Designing a minibinder for a bacterial DUF1499 domain-containing protein

Target sequence: MGACPAAPKCVSSDENRPAHKVSPFEIVVPAAEAWRIVRSLVSDLPRTQIVTATSDYIHAECSSRIFGFIDDLELHLRASQGIIAVRSVARLGYSDLGVNRRRVERLRALLRGRGVIK

Starting binder sequence: FSERIEELIRKGFAAVDKAKSDKKAQEELLKTFEELLKVMEKTEADEDDITDVRRMHSYLLSLQ

Predicted structure:
Amino acid sequence: MGACPAAPKCVSSDENRPAHKVSPFEIVVPAAEAWRIVRSLVSDLPRTQIVTATSDYIHAECSSRIFGFIDDLELHLRASQGIIAVRSVARLGYSDLGVNRRRVERLRALLRGRGVIK
Amino acid sequence: FSERIEELIRKGFAAVDKAKSDKKAQEELLKTFEELLKVMEKTEADEDDITDVRRMHSYLLSLQ
């Protein structure tokens, strides 16, 4: 997954800067099971369209309800590390006003509720 | 959405393309979004929808 742009519109588990940093998803079930559940949850998110899905990578486009802002959500299964890396970034504007961080944390809550991650 | 919120959204959508290149149209659109935000906050609209409008408002300001 690519680095975040400098603007405050991107979060990633691969970033070190606090303004862009989120924790990766730490898996507590077999990786293939976690990945199947992650793919299902992402496909069921409101206004979310999966563009690419492979055995270890998902790219989804998430749109806002009123003005149709497109944000890119990316997930990368890193089975050897026991994590799923995540990146969420807005295409337009300087600031996303925290939308992408909230998206990641909402997804974390869903995965935690399913018993998939810590 | 309430009828007032829907009216303001429609007014905003109708003006967005012109506001990108017309400063007077942009100023009027910014006022429309400010009114929309006031109504949405007063009626306790969904926070994600309020943020959606705020993102557009902020984006328009960045074009000035």
């Amino acid at each position: 997954m690519g680095a975040c742009p400098a603007a405050p519109k991107c979060v990633s588990s691969d970033e070190n800067r606090p303004a862009h940093k989120v924790s990766p998803f730490e898996i507590v079930v077999p990786a293939a099971e976690a990945w199947r559940i992650v793919r299902s949850l992402v496909s069921d998110l409101p206004r979310t369209q999966i563009v690419t899905a492979t055995s270890d990578y998902i790219h989804a486009e998430c749109s806002s309800r009123i003005f149709g802002f497109i944000d890119d959500l990316e997930l990368h299964l890193r089975a050897s590390q026991g994590i799923i890396a995540v990146r969420s970034v807005a295409r337009l504007g300087y600031s996303d006003l925290g939308v992408n961080r909230r998206r990641v944390e909402r997804l974390r809550a869903l995965l935690r509720g399913r018993g998939v991650i810590k | 959405f309430s009828e007032r919120i829907e009216e303001l959204i429609r007014k905003g959508f109708a003006a967005v393309d012109k506001a990108k290149s017309d400063k007077k149209a942009q100023e009027e659109l910014l006022k429309t979004f400010e009114e929309l935000l006031k109504v949405m906050e007063k009626t306790e609209a969904d926070e994600d929808d309020i943020t959606d409008v705020r993102r557009m408002h902020s984006y328009l300001l960045s074009l000035q």

All structures and outcomes here come from computer models, and none has been checked in an experiment.

What happens when the starting binder receives F13->I/D52->N? The mutant is predicted to bind far worse. In the binder's third helix, D52 hydrogen-bonds to target S64 and the backbone of the R65, I66 and F67 loop. Neutral N52 loses the bonds to S64 and R65, while I13, in the first helix, still meets target F67. Losing a carboxylate suited to backbone NH groups is a plausible cause, though the edits are not separated. The starting design remains the running best.

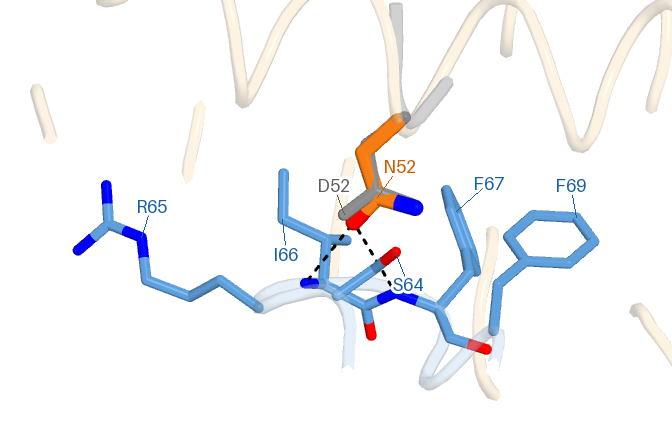
Binder edit D52->N beside target S64, R65, I66, F67 and F69, with the old side chain gray, the new one orange and target residues blue. Here and below, any dashes link polar atoms that lie close in one sampled model; the text counts only contacts that most of the models share.

How does G12->A fare in the binder's first helix? It is predicted to improve binding and becomes the running best. Neither residue keeps a lasting contact with the target. Alanine favors a helix more than glycine does, so the gain may come from a steadier fold.

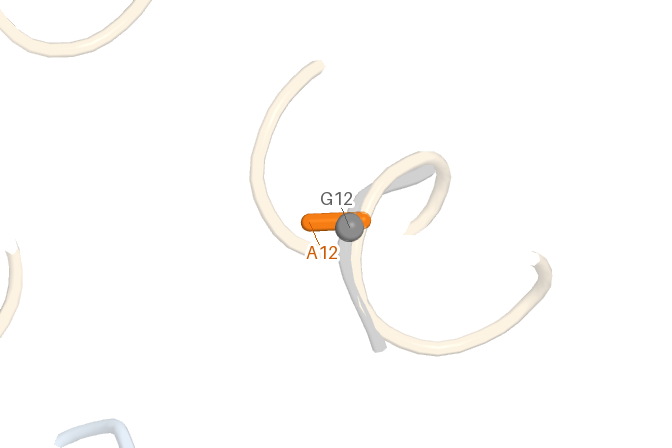
Binder edit G12->A, with no target residue near enough to draw.

What does D48->E/D52->E do to the running best? This mutant underperforms in silico and is dropped. Binder E48 only grazes target R106, with which D48 forms a salt bridge. E52 keeps the loop hydrogen bonds and adds contact with target F67 and F69, while binder Y59 reaches target L92 and G93. Both charges are preserved, so side-chain length may matter at one or both positions.

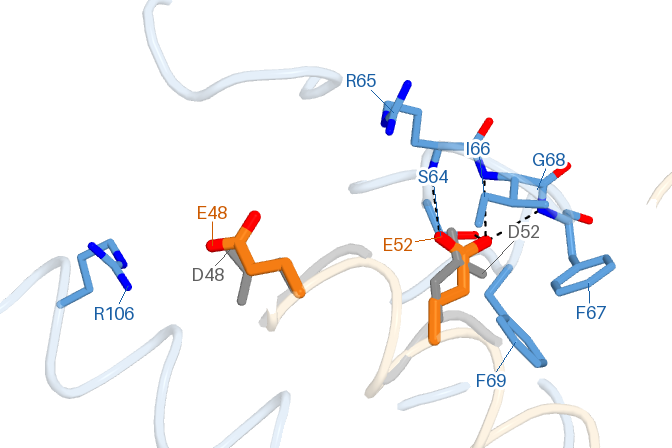
Binder edits D48->E/D52->E with target S64 through F69 and R106.

What follows from D52->I/R54->Y? The pair is expected to hurt binding severely and is discarded. The model cannot place this binder reliably, so its contacts are unknown. Binder R54 only brushes target L97, whereas D52 holds the target loop through hydrogen bonds that an isoleucine side chain cannot make. That points toward position 52 without clearing Y54.

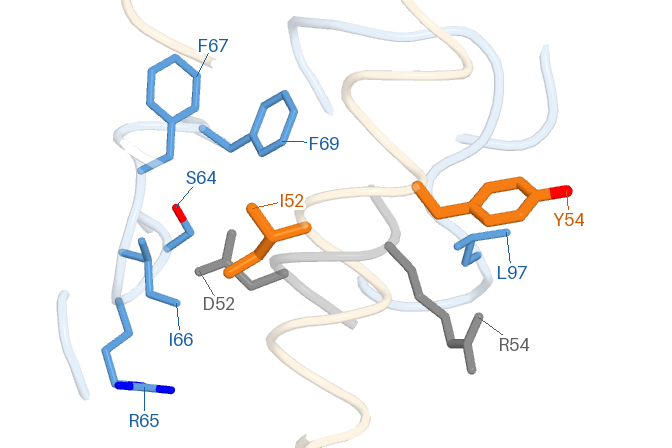
Binder edits D52->I/R54->Y with target S64, R65, I66, F67, F69 and L97.

How does F13->Q/S58->Q compare? It outperforms the running best in silico, and both edits are carried forward. Binder F13 lies against target I66 and F67; Q13 stays against F67 and hydrogen-bonds to the I66 backbone. In the third helix, Q58 reaches the backbone of target S95, which S58 does not. Binder A12 and V16 also settle against target F67, and binder T51 against target V99. This mutant alone cannot say which edit matters.

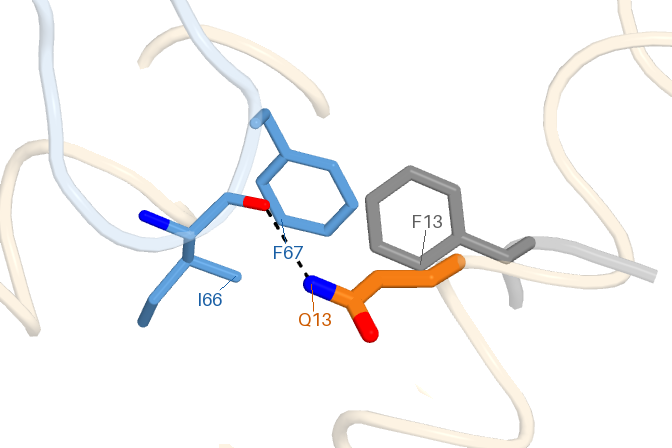
Binder edit F13->Q next to target I66 and F67.

What comes of D17->E in the binder's first helix? Predicted binding is essentially unchanged, and D17 stays. Neither acid engages the target consistently, so the extra length probably has little to act on.

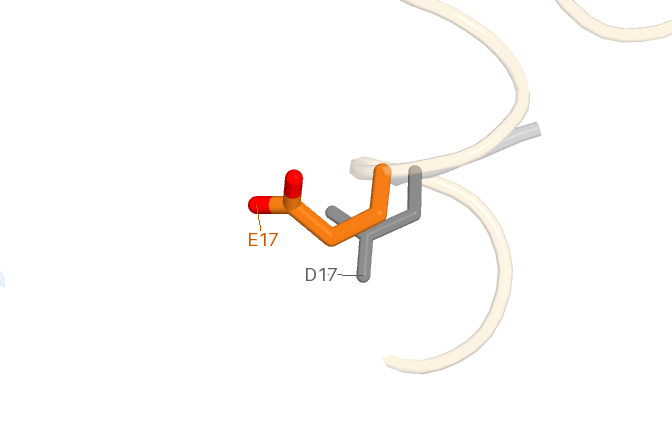
Binder edit D17->E, with no target residue within drawing range.

What is the effect of R54->K in the binder's third helix? The mutant performs about the same in silico and is not kept. Both positive side chains merely skim target L97, suggesting little need for arginine itself. Binder F1 loses contact with target I66 at no evident cost.

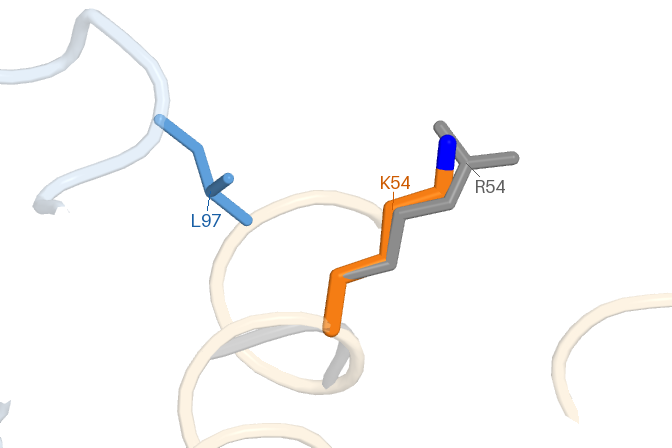
Binder edit R54->K near target L97.

What if binder position 58 reverts, with Q58->S? This is expected neither to help nor to hurt, and Q58 stays. The hydrogen bond to target S95 disappears, as does the contact between binder T51 and target V99. Since the earlier gain survives without them, F13->Q appears to be its main source.

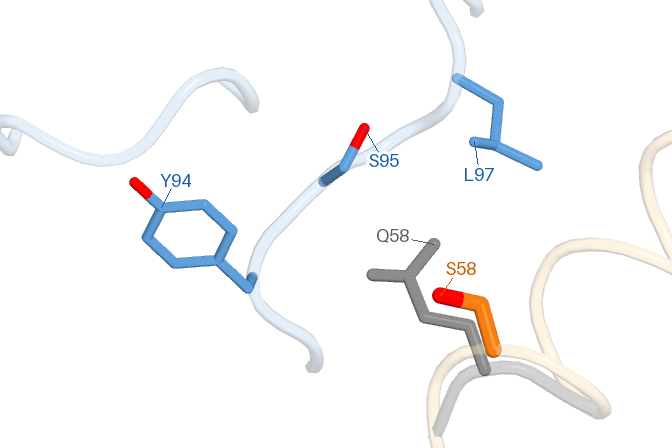
Binder edit Q58->S with target Y94, S95 and L97.

How does the binder respond to E47->Q in its third helix? It is predicted to bind about as well, and the edit is left behind. Neutral Q47 gives up the salt bridge from E47 to target R102, and binder T51 loses its hydrogen bond to that arginine. Water may compete for these polar groups, making the pairing worth little.

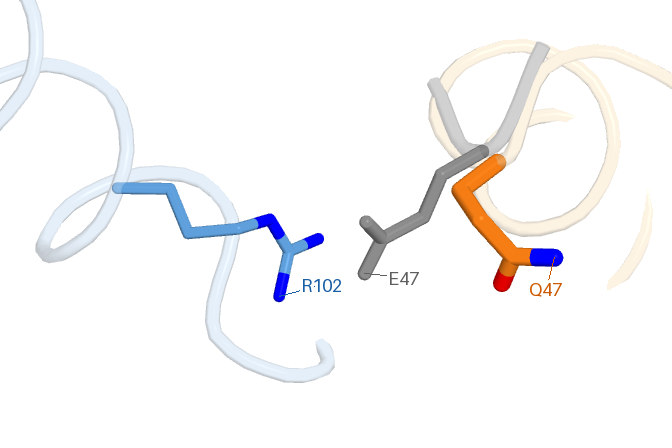
Binder edit E47->Q near target R102.

What does F33->L do in the binder's second helix? It is expected to help binding and joins the running best. Both side chains touch target F67, so the contacts do not explain the gain. The smaller, more flexible leucine may fit better around that ring or within the binder's core.

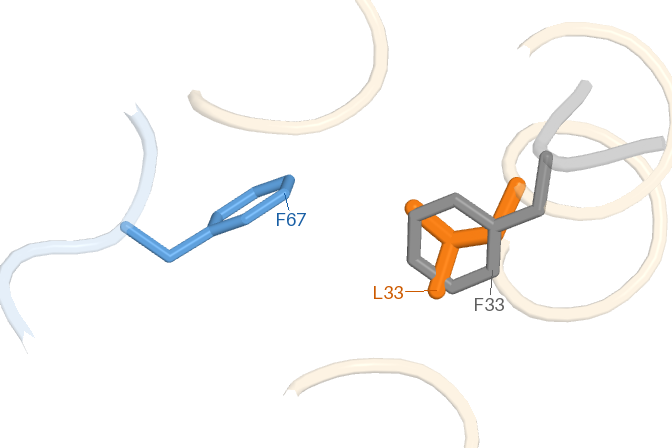
Binder edit F33->L beside target F67.

How does Q58->A fare on this background? It matches the running best in silico without replacing it. Alanine cannot hydrogen-bond to target S95 as binder Q58 does, while binder R55 gains contact with target D96. The S95 bond again looks dispensable.

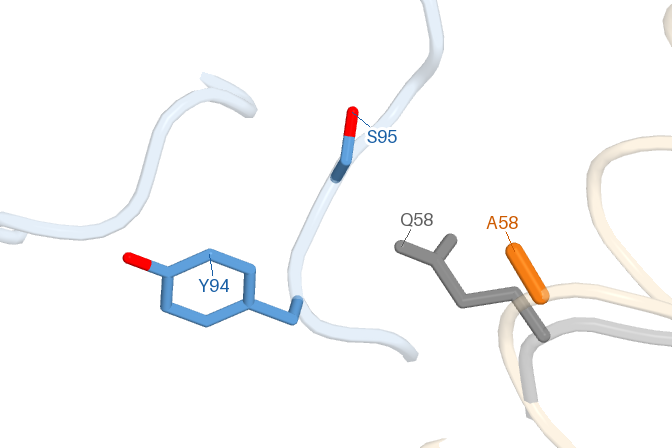
Binder edit Q58->A with target Y94 and S95.

And what about Q58->D? Predicted binding again holds level, and Q58 is retained. Binder D58 drops the bond to target S95 and only glances off target L97, while binder Y59 meets target F69. Position 58 seems tolerant of both small and acidic side chains.

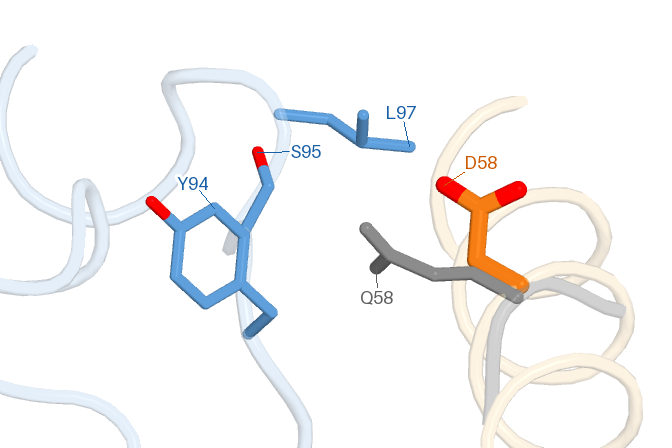
Binder edit Q58->D with target Y94, S95 and L97.

What happens with Q13->S? No clear change in binding is predicted, so Q13 stays. The shorter binder S13 loses the backbone hydrogen bond to target I66 and scarcely reaches I66 or F67. The benefit of F13->Q may therefore owe more to removing a bulky ring beside target F67 than to adding a hydrogen bond.

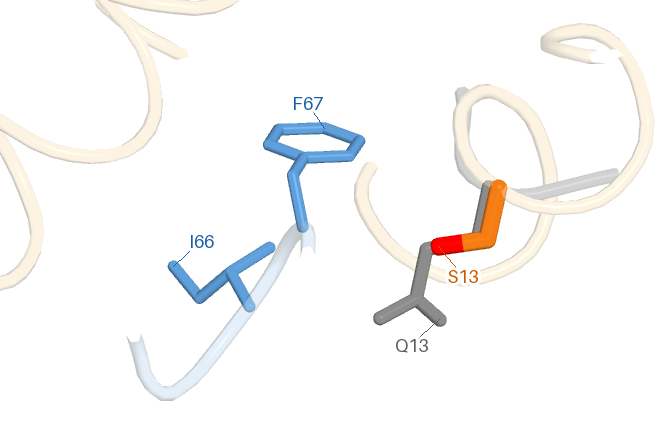
Binder edit Q13->S next to target I66 and F67.

How does V53->I/R55->E in the binder's third helix turn out? It is predicted to impair binding sharply and is set aside. Binder R55 forms a salt bridge with target D71 and lies along target F69 and L97; E55 keeps only F69. I53 adds target I66 to its F67 contact, the binder shifts position, and binder F1 leaves target R65. Repulsion between E55 and target D71 or nearby D96 is a likely cause, though the bulkier I53 may contribute.

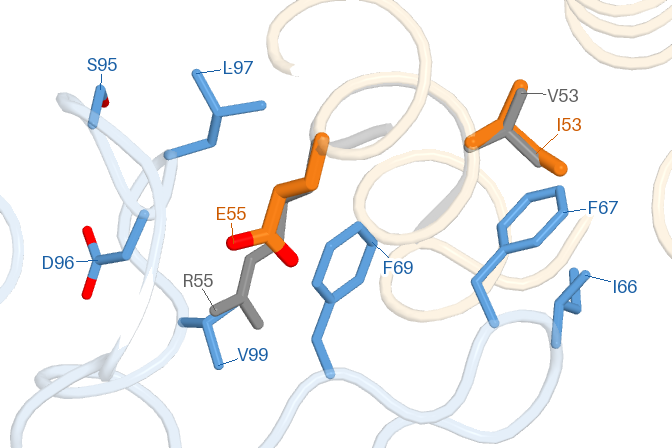
Binder edits V53->I/R55->E with target I66, F67, F69, S95, D96, L97 and V99.

What does M56->Q change? The mutant is predicted to bind much as before, and M56 stays. Both binder side chains rest against target F67 and F69. Glutamine is polar but similar in length to methionine, which may be enough to cover these rings.

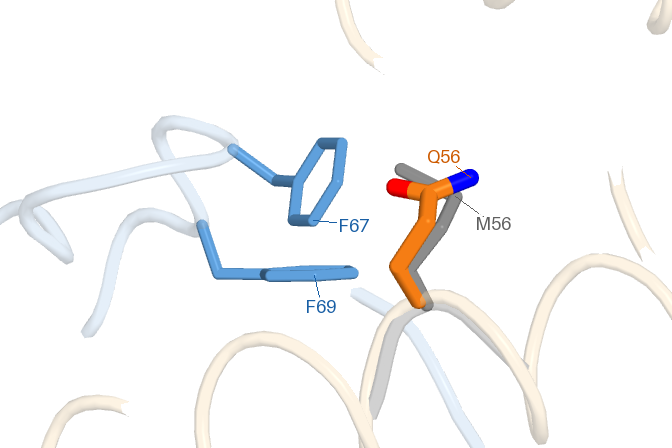
Binder edit M56->Q beside target F67 and F69.

What results from F1->D at the binder's N-terminus? It comes out about even in silico and is not adopted. Binder F1 leans on target R65, but D1 forms no stable contact despite its complementary charge. Binder Q13 gains side-chain packing with target I66. The chain end may be too mobile to contribute much.

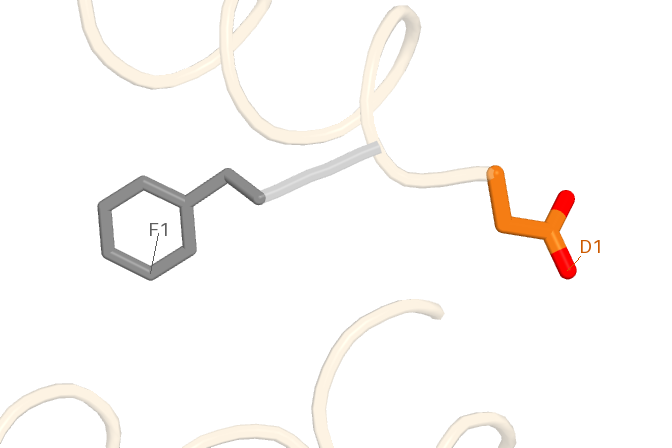
Binder edit F1->D, with the old binder overlaid on the new pose and no target residue near enough to draw.

What does R55->S do? The mutant is predicted to bind worse, and R55 is kept. Binder S55 still touches target F69 but loses the D71 salt bridge and the L97 contact. Binder F1 also leaves target R65, while binder Q13 packs against target I66. As a lone edit, this shows that the model favors arginine here, probably for both its charge and its reach.

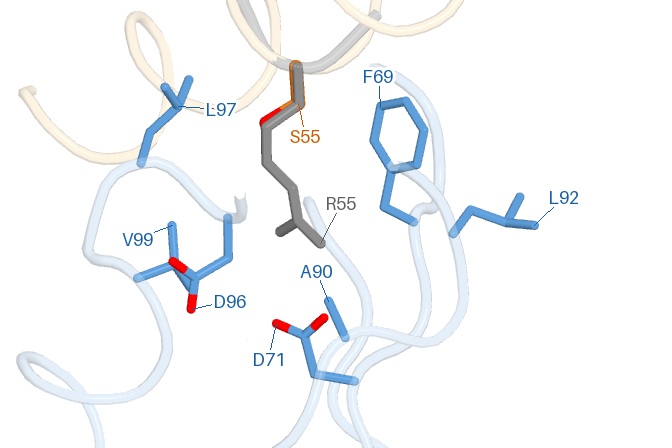
Binder edit R55->S with target F69, D71, A90, L92, D96, L97 and V99.

The best design overall carries G12->A/F13->Q/F33->L/S58->Q. It is predicted to bind far better than the start, with a confidently modelled interface.

Final binder sequence: FSERIEELIRKAQAAVDKAKSDKKAQEELLKTLEELLKVMEKTEADEDDITDVRRMHQYLLSLQ

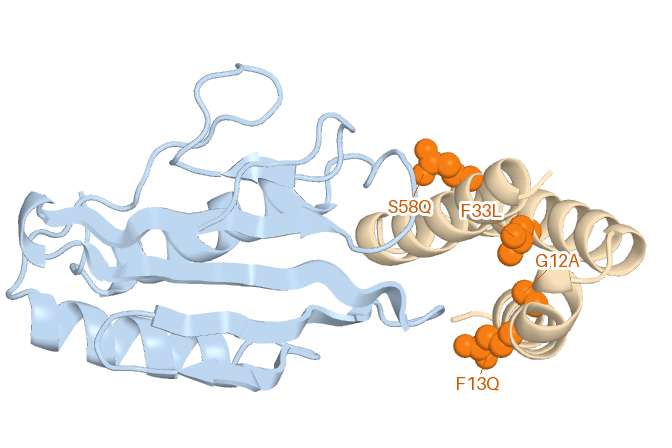
The whole final complex, with the target pale blue, the binder pale orange and side chains that differ from the start as orange spheres.

The predictions favor a binder that grips the target's S64 to F67 segment with a short acid, D52, and reaches target D71 with a long positive side chain, R55. Binder D48 and D49 pair with target R106 and R65, although neither is tested alone. Around target I66 and F67, binder I9, A12, V16, L33, V53 and M56 supply nonpolar packing. Here the models prefer alanine to glycine at 12, leucine to phenylalanine at 33, and a polar glutamine or serine to phenylalanine at 13.

Binder positions 1, 17, 47, 56 and 58 tolerate the substitutions tried, as does 54 with lysine. The predictions argue against a small or acidic residue at 55 and against replacing D52 or lengthening both D48 and D52, bearing in mind that every edit at 52 comes paired with another.